User: How does this antibody Fv sit on its target, a DUF433 domain-containing protein from the PVC group?

Target: MKTKTPTPTPHIWLDETGRAWIDDTNIKVIEVVLDKMRPERWTADQIYEAHDHYLSLAQIYAAFAYYYDHQAEFDEEIERQDRMVEEMRAQSLNSPGRQKLRAMGLIP

Starting design: VH: EVQLVESGGGLVQPGGSLRLSCAASGYTSSKRSIHWVRQAPGKGLEWIGGIRLDDGKTIFSPKFKGRFTISADTSKNTAYLQMNSLRAEDTAVYYCARGDKGSQLGYWGQGTLVTVSS VL: DIQMTQSPSSLSASVGDRVTITCRASSSVYSNFLHWYQQKPGKAPKLLIYSADNLESGVPSRFSGSRSGTDFTLTISSLQPEDFATYYCQQKDYESRIFTFGQGTKVEIK

Computed backbone of the complex, before any changes:
């Protein structure tokens, strides 16, 4: 059972480790922020569709608001995750999955 | 308390059709989706597709598009899987599951067996 | 299609052993939208871990999840008799909205 610490931002609460969550959705704020930061630059409406309407627009905009109120912490974590992903991607350049995508013409 | 109960399974001849039902007991929010997942004997889980309950939009695994359709009657808290042109390889236990709280399937029915045999 | 490759496909272990199961997603995604399910014979799957590393309510603390990029790991720190089951990972691809299960990992007593 998670301990919930409320925040001043509606819909947003913190767990014991300080991670921000959206209501009872089992979706972290950082996951919505990463959706926003995709190369395609998804709007709130596009995120709403991508989650099959599981998240409300109010919840999505609350996640955005919380992000901007705590932007330095989120940007540092996102940057750390990006470095980890690039390291794993470099190690997986000839992986079976990437070879399949290359054969399909979806990546170089 | 939400519970999902599948029904409509049974024995059917190849080429036949069958409609499965997934009845939710208790309250069901329009902000949820219902998914169908099957499991052939001794095999793994295979996602068939799902339906969003607020607008009725369906998504299918490419493998099943064209033979299977998914619908819902929210007034009865029930989703349906219509299966046509059934083959022996469609023999499986068919589960329904509710997609809520992100992309996980947190509530599952107990499954209904469909056997396709002459 | 996003491919989910689990390893191993089966394993035998003794009570008390540490068990590790790996699920590899396509390298095109660095999302942590991966979930783990436990299924016992004749029963429906049960959600075990959501969003890579969060225990579902009522799940024993000997279960844990972790991720490193597209590689996801389920760990049972000290295997118990009730843990003999088949374990599945599952992901949702945001672009296609298709759900994909791994092929499963059967954990047997030996």
């Amino acid at each position: 059972m998670k301990t919930k610490t409320p925040t001043p931002t509606p819909h947003i609460w913190l767990d014991e480790t300080g991670r921000a969550w959206i209501d009872d959705t089992n979706i972290k704020v950082i996951e919505v922020v990463l959706d926003k930061m995709r190369p395609e630059r998804w709007t709130a409406d596009q995120i709403y569709e991508a989650h099959d309407h599981y998240l409300s627009l109010a919840q999505i905009y609350a996640a955005f608001a919380y992000y901007y109120d705590h932007q330095a912490e989120f940007d540092e974590e996102i940057e750390r995750q990006d470095r980890m992903v690039e390291e794993m991607r470099a190690q997986s350049l000839n992986s079976p999955g990437r070879q399949k995508l290359r054969a399909m013409g979806l990546i170089p | 308390e939400v519970q999902l109960v599948e029904s409509g399974g049974g024995l059917v001849q190849p080429g036949g059709s069958l409609r499965l039902s997934c009845a939710a007991s208790g309250y069901t929010s329009s902000k949820r989706s219902i998914h169908w997942v099957r499991q052939a004997p001794g095999k793994g889980l295979e996602w068939i597709g799902g339906i969003r309950l607020d607008d009725g939009k369906t998504i299918f695994s490419p493998k099943f598009k064209g033979r299977f359709t998914i619908s819902a009657d929210t007034s009865k808290n029930t989703a349906y899987l219509q299966m046509n042109s059934l083959r022996a390889e469609d023999t499986a236990v068919y589960y329904c599951a509710r997609g809520d709280k992100g992309s996980q399937l947190g509530y599952w029915g107990q499954g209904t067996l469909v056997t396709v045999s002459s | 299609d996003i491919q989910m490759t689990q390893s191993p496909s089966s394993l035998s272990a003794s009570v008390g052993d540490r068990v590790t199961i790996t699920c590899r997603a396509s390298s095109s995604v660095y999302s942590n939208f991966l979930h783990w399910y436990q299924q016992k014979p004749g029963k429906a799957p049960k959600l075990l871990i959501y969003s890579a590393d969060n225990l579902e309510s009522g799940v024993p603390s000997r279960f844990s999840g972790s991720r490193s990029g597209t590689d996801f790991t389920l760990t049972i720190s000290s295997l118990q008799p009730e843990d003999f089951a088949t374990y599945y990972c599952q992901q949702k691809d945001y672009e296609s909205r298709i759900f994909t299960f791994g092929q499963g990992t059967k954990v047997e007593i030996k």

Model: The structures and binding outcomes here are all computed, not measured. Numbering is sequential along each chain; binder residues carry HC (heavy chain) or LC (light chain), and unprefixed residues are the target's.

HC Arg52, LC Lys92 and LC Arg97 form salt bridges with Asp52, while LC Asp53 pairs with Arg19. LC Tyr50 rests against Asn26, and LC Tyr94 against Trp42, Ala50 and His51.

User: How does a mutant rank with glutamate in place of HC Asp55, tryptophan in place of LC Tyr50 and aspartate in place of LC Glu56?

Model: Below the starting design in predicted binding. No reliable pose emerges. Tryptophan may crowd Asn26, but the replacements cannot be separated.

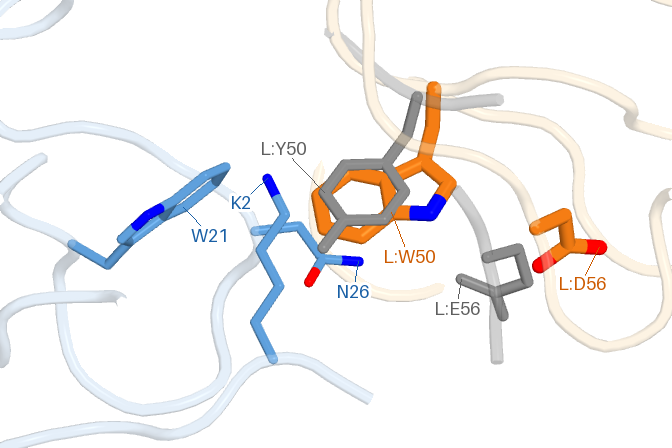
LC Trp50 and LC Asp56 with Lys2, Trp21 and Asn26, showing old side chains gray, new ones orange and target residues blue. Dashes in these pictures mark polar contacts in a single prediction; the text counts only contacts that most of the models share.

User: Does glycine in place of HC Lys101, tyrosine in place of LC Asn32 and aspartate in place of LC Asn54 make a poorer binder?

Model: No, a far better predicted binder, which becomes the parent sequence. The pose shifts. In CDR-L1, LC Tyr32 turns a marginal contact into packing against Lys28, Ile30, Glu31, Leu34 and Gln81. In CDR-L2, LC Asp54 adds salt bridges to Lys2, Arg19 and Lys28. HC Gly101 trades lysine's packing for a backbone hydrogen bond to His51. Any of these may contribute.

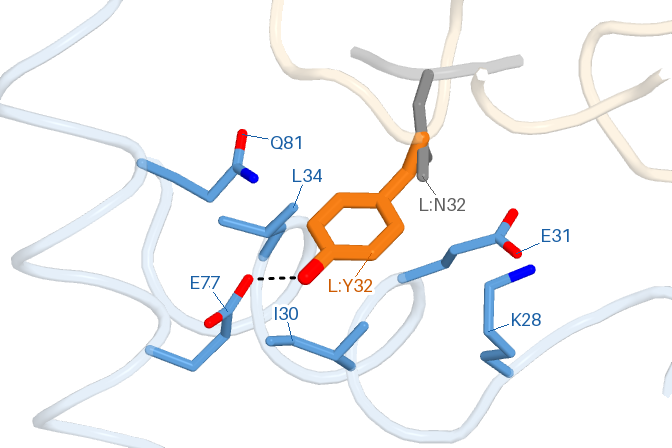
LC Tyr32 with Lys28, Ile30, Glu31, Leu34, Glu77 and Gln81.

User: Are asparagines in place of HC Asp100 and LC Asp54, with aspartate in place of LC Ser31, worth keeping?

Model: No, predicted binding declines. LC Asp31 preserves the bonds to Gln81, but HC Asn100 loosens from Tyr54 and neutral LC Asn54 loses the salt bridges, a plausible cost.

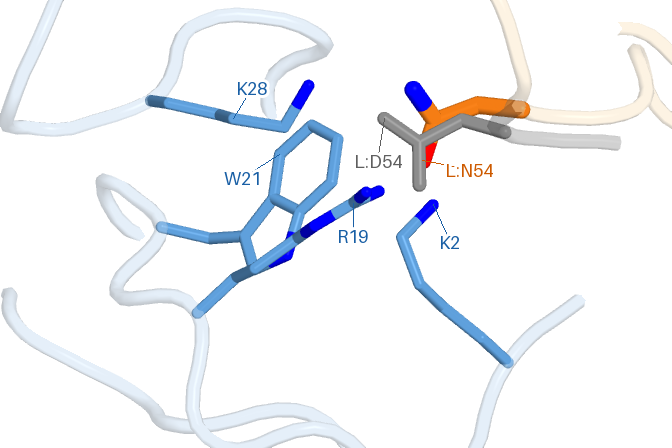
LC Asn54 with Lys2, Arg19, Trp21 and Lys28.

User: Where does phenylalanine in place of LC Tyr32, with arginines in place of LC Tyr50 and LC Asp54, rank?

Model: Far below the parent sequence, by prediction. The model finds no dependable pose; the basic patch that LC Asp54 engages may repel arginines.

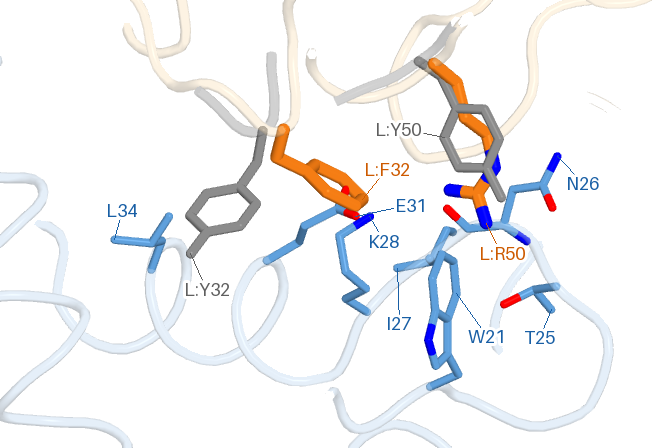
LC Phe32 and LC Arg50, overlaid on the earlier pose, with Trp21, Asn26, Lys28 and Glu31.

User: Does histidine in place of HC Asp100 make a poorer binder?

Model: Yes, it is predicted to. This CDR-H3 residue leaves Tyr54 for Asn26, and neighbouring HC Gly101 loses its bond to His51, apparently a poor exchange.

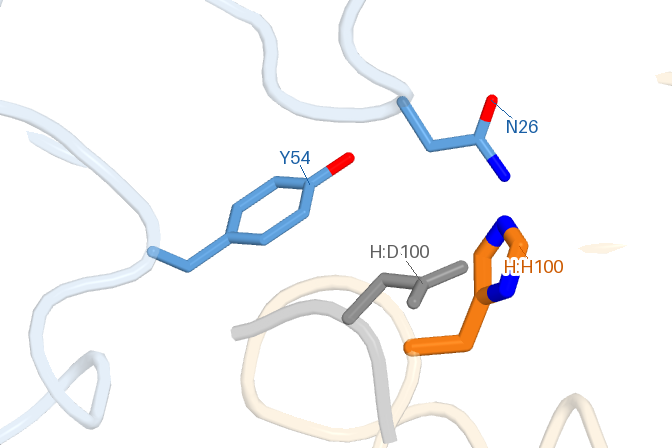
HC His100 with Asn26 and Tyr54.

User: Are leucine in place of HC Lys31 and valine in place of LC Tyr32 worth adopting?

Model: Yes, predicted binding improves, and both join the parent sequence. The contacts do not explain why: HC Leu31 gives up packing against His53, and LC Val32 retains only Glu31 among tyrosine's partners.

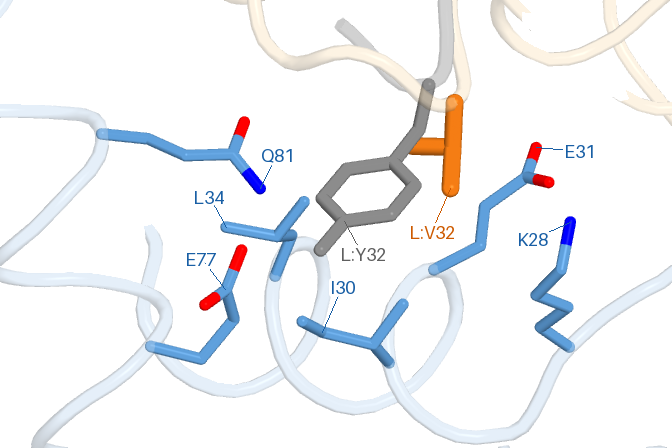
LC Val32 with Lys28, Ile30, Glu31, Leu34, Glu77 and Gln81.

User: How do glutamine in place of HC Gly102, leucine in place of LC Val32 and phenylalanine in place of LC Tyr94 rank together?

Model: Far lower in predicted binding. HC Gln102 reaches His51 and LC Leu32 adds Ile30 and Leu34, but LC Phe94 lacks the hydroxyl that bonds to Leu34's backbone. That loss or the added bulk may be responsible.

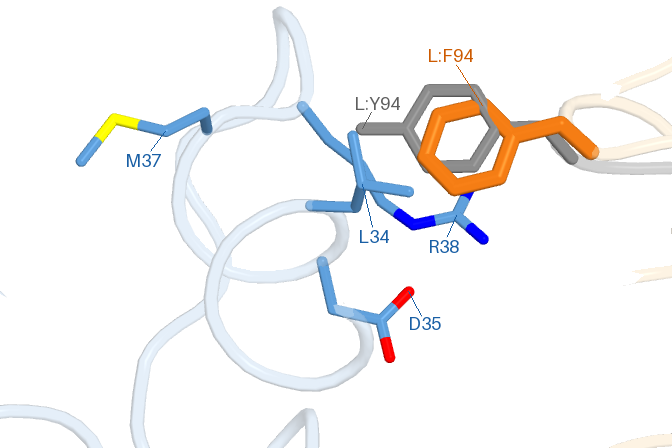
LC Phe94 with Leu34, Asp35, Met37 and Arg38.

User: Is the mutant with serine in place of HC Asp54 a poorer binder?

Model: No, a better one by prediction, and the new parent sequence. Where aspartate hydrogen-bonds to His53, this CDR-H2 serine bonds to Glu49 and Asp52 while touching His53. A small, neutral hydroxyl probably suits that acidic patch better than another negative charge.

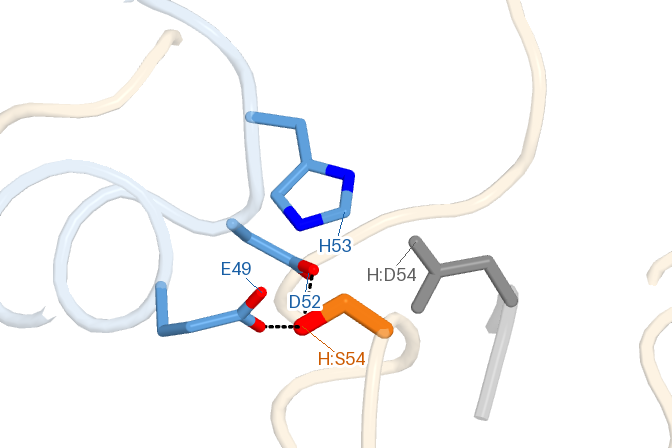
HC Ser54 with Glu49, Asp52 and His53.

User: Is tyrosine in place of LC Asp53 worth keeping?

Model: No, predicted binding falls sharply. No convincing pose remains, suggesting that aspartate's salt bridge to Arg19 matters or that the ring fits badly.

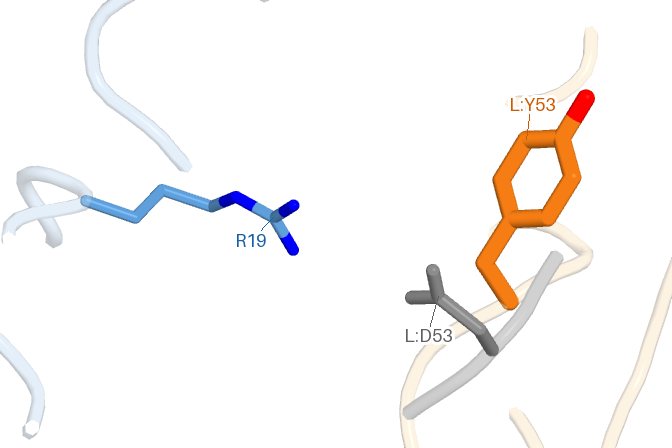
LC Tyr53 with Arg19.

User: Where do tyrosine in place of HC Ser54, proline in place of HC Gln104 and leucine in place of LC Tyr94 rank?

Model: Far below the parent sequence in modelled binding. The pose is uncertain, so crowding near Asp52, a constrained CDR-H3 and lost hydrogen bonds are only possibilities.

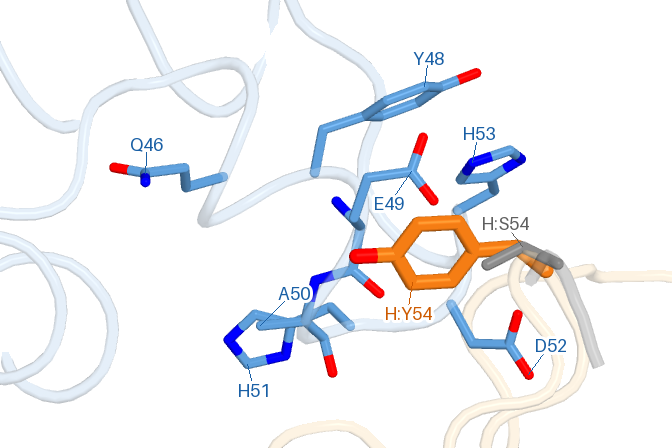
HC Tyr54, overlaid on the earlier pose, with Glu49, Asp52 and His53.

User: Does leucine in place of LC Tyr94 alone make a poorer binder?

Model: Yes, a poorer predicted binder. This CDR-L3 leucine still lies against Leu34 and Arg38 but loses tyrosine's side-chain hydrogen bonds to their backbones, suggesting the hydroxyl is useful.

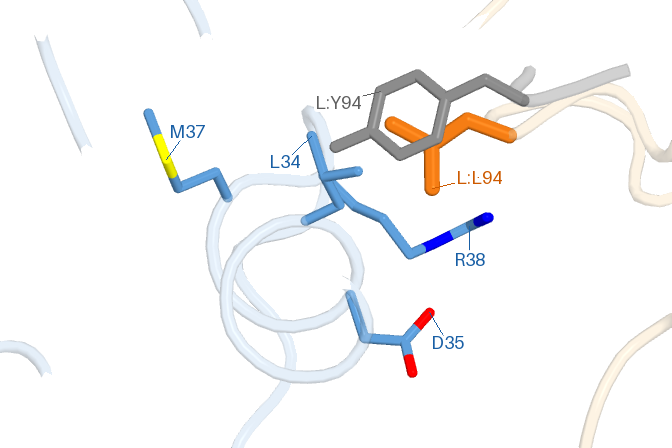
LC Leu94 with Leu34, Asp35, Met37 and Arg38.

User: Is glutamate in place of LC Tyr50 worth adopting?

Model: No, computed binding declines. This framework position gains a salt bridge to Lys28, which apparently cannot replace the ring's packing against Trp21 and Asn26 and its hydrogen bond to Asn26.

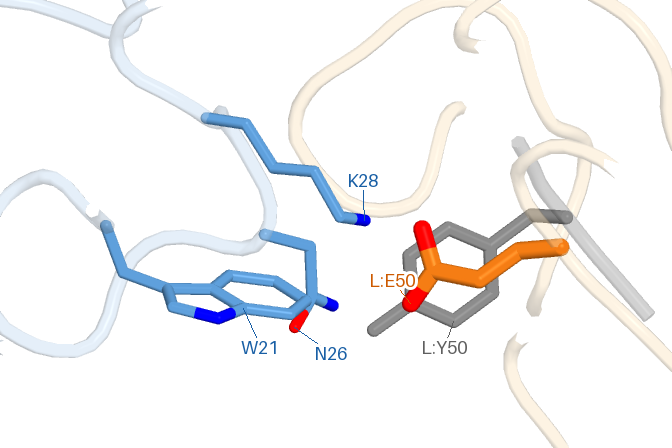
LC Glu50 with Trp21, Asn26 and Lys28.

User: How do tyrosine in place of HC Arg52, leucine in place of LC Tyr30 and arginine in place of LC Ser31 rank?

Model: Far below the parent sequence, as predicted by the model. The antibody docks differently. HC Tyr52 bonds to Asp52 but loses Glu49 and Ala50, and LC Leu30 leaves Leu34, Gln81 and Asp82 for Arg38 and Trp42. LC Arg31 pairs with Glu31 but sits near positively charged Lys28.

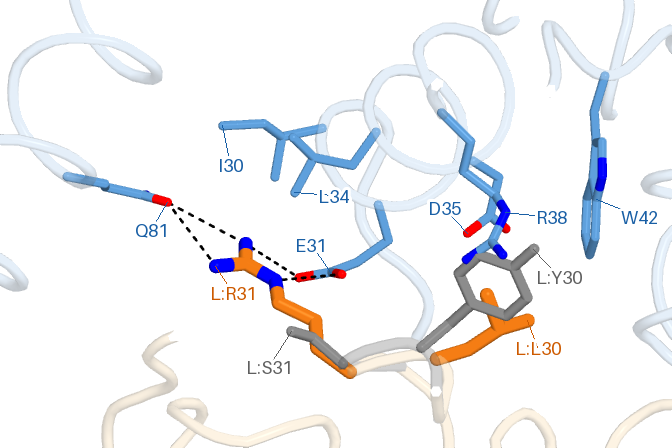
LC Leu30 and LC Arg31 with Glu31, Arg38, Trp42 and Gln81, the old binder overlaid on the new pose.

User: Do tryptophans in place of HC Arg98 and LC Val29, with glutamine in place of LC Ser31, make a poorer binder?

Model: Yes, predicted binding is much poorer. HC Trp98 loses arginine's hydrogen bond to Tyr54. The pose shifts, perhaps to accommodate the bulk, taking both CDR-L1 positions from Gln81 toward Arg38.

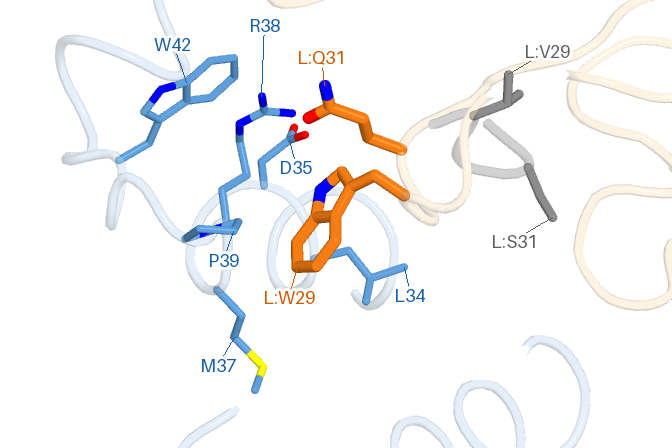
LC Trp29 and LC Gln31 with Met37, Arg38 and Pro39, the old binder overlaid on the new pose.

User: Are phenylalanine in place of HC Leu53, isoleucine in place of LC Val32 and arginine in place of LC Tyr50 worth keeping?

Model: No, expected binding drops steeply. LC Ile32 adds packing, but HC Phe53 loses the backbone bond to Asp52, and LC Arg50 leaves Trp21 and approaches Lys2, which may repel it.

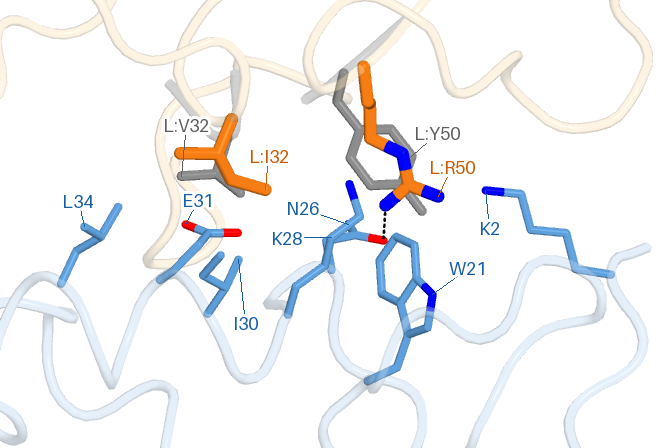
LC Ile32 and LC Arg50 with Lys2, Trp21, Asn26, Ile30, Glu31 and Leu34.

User: Where do histidine in place of LC Ser28 and aspartate in place of LC Tyr30 rank?

Model: Far below the parent sequence in predicted binding. No trustworthy pose appears. Histidine may crowd Val85, while aspartate removes a well-packed ring and may repel Asp82.

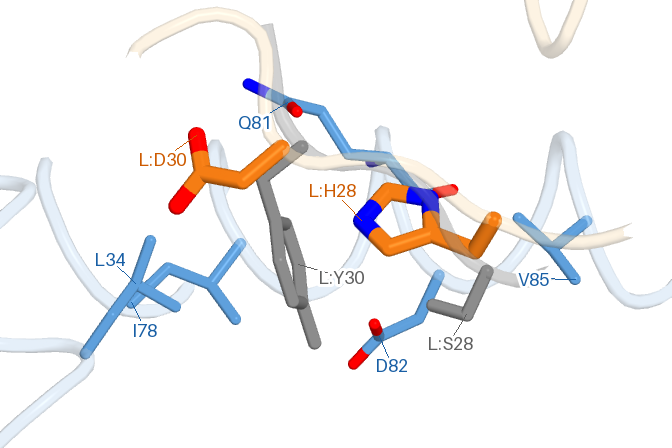
LC His28 and LC Asp30, overlaid on the earlier pose, with Leu34, Gln81, Asp82 and Val85.

User: Which design comes out best, and what does this target want?

Model: The best carries HC Leu31, HC Ser54, HC Gly101, LC Val32 and LC Asp54, and is predicted to bind far better than the start.

Final design: VH: EVQLVESGGGLVQPGGSLRLSCAASGYTSSLRSIHWVRQAPGKGLEWIGGIRLSDGKTIFSPKFKGRFTISADTSKNTAYLQMNSLRAEDTAVYYCARGDGGSQLGYWGQGTLVTVSS VL: DIQMTQSPSSLSASVGDRVTITCRASSSVYSVFLHWYQQKPGKAPKLLIYSADDLESGVPSRFSGSRSGTDFTLTISSLQPEDFATYYCQQKDYESRIFTFGQGTKVEIK

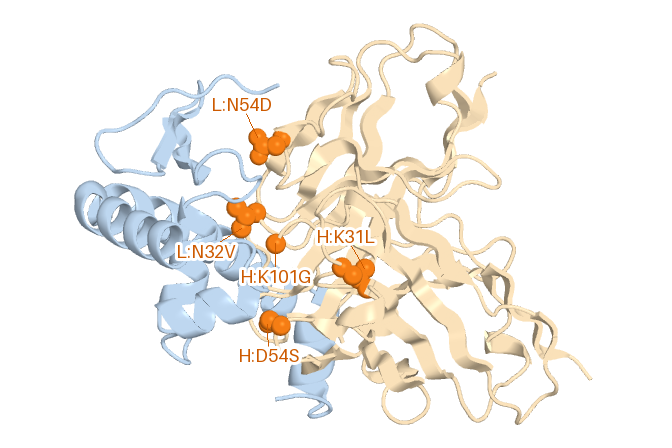
The final complex, with the target pale blue, the binder pale orange and side chains differing from the start as orange spheres.

The predictions favor aspartates at LC 53 and LC 54, facing Arg19, Lys2 and Lys28, and a small, neutral hydrogen-bond donor at HC 54, beside Glu49 and Asp52. They favor tyrosines that both pack and hydrogen-bond at LC 50 and LC 94. Combined replacements suggest, less certainly, keeping LC Tyr30, HC Arg52, HC Arg98 and HC Gly101.

They disfavor histidine at HC 100 and, tentatively, arginine near the basic patch or extra bulk in CDR-L1. More contacts alone do not ensure better predicted binding.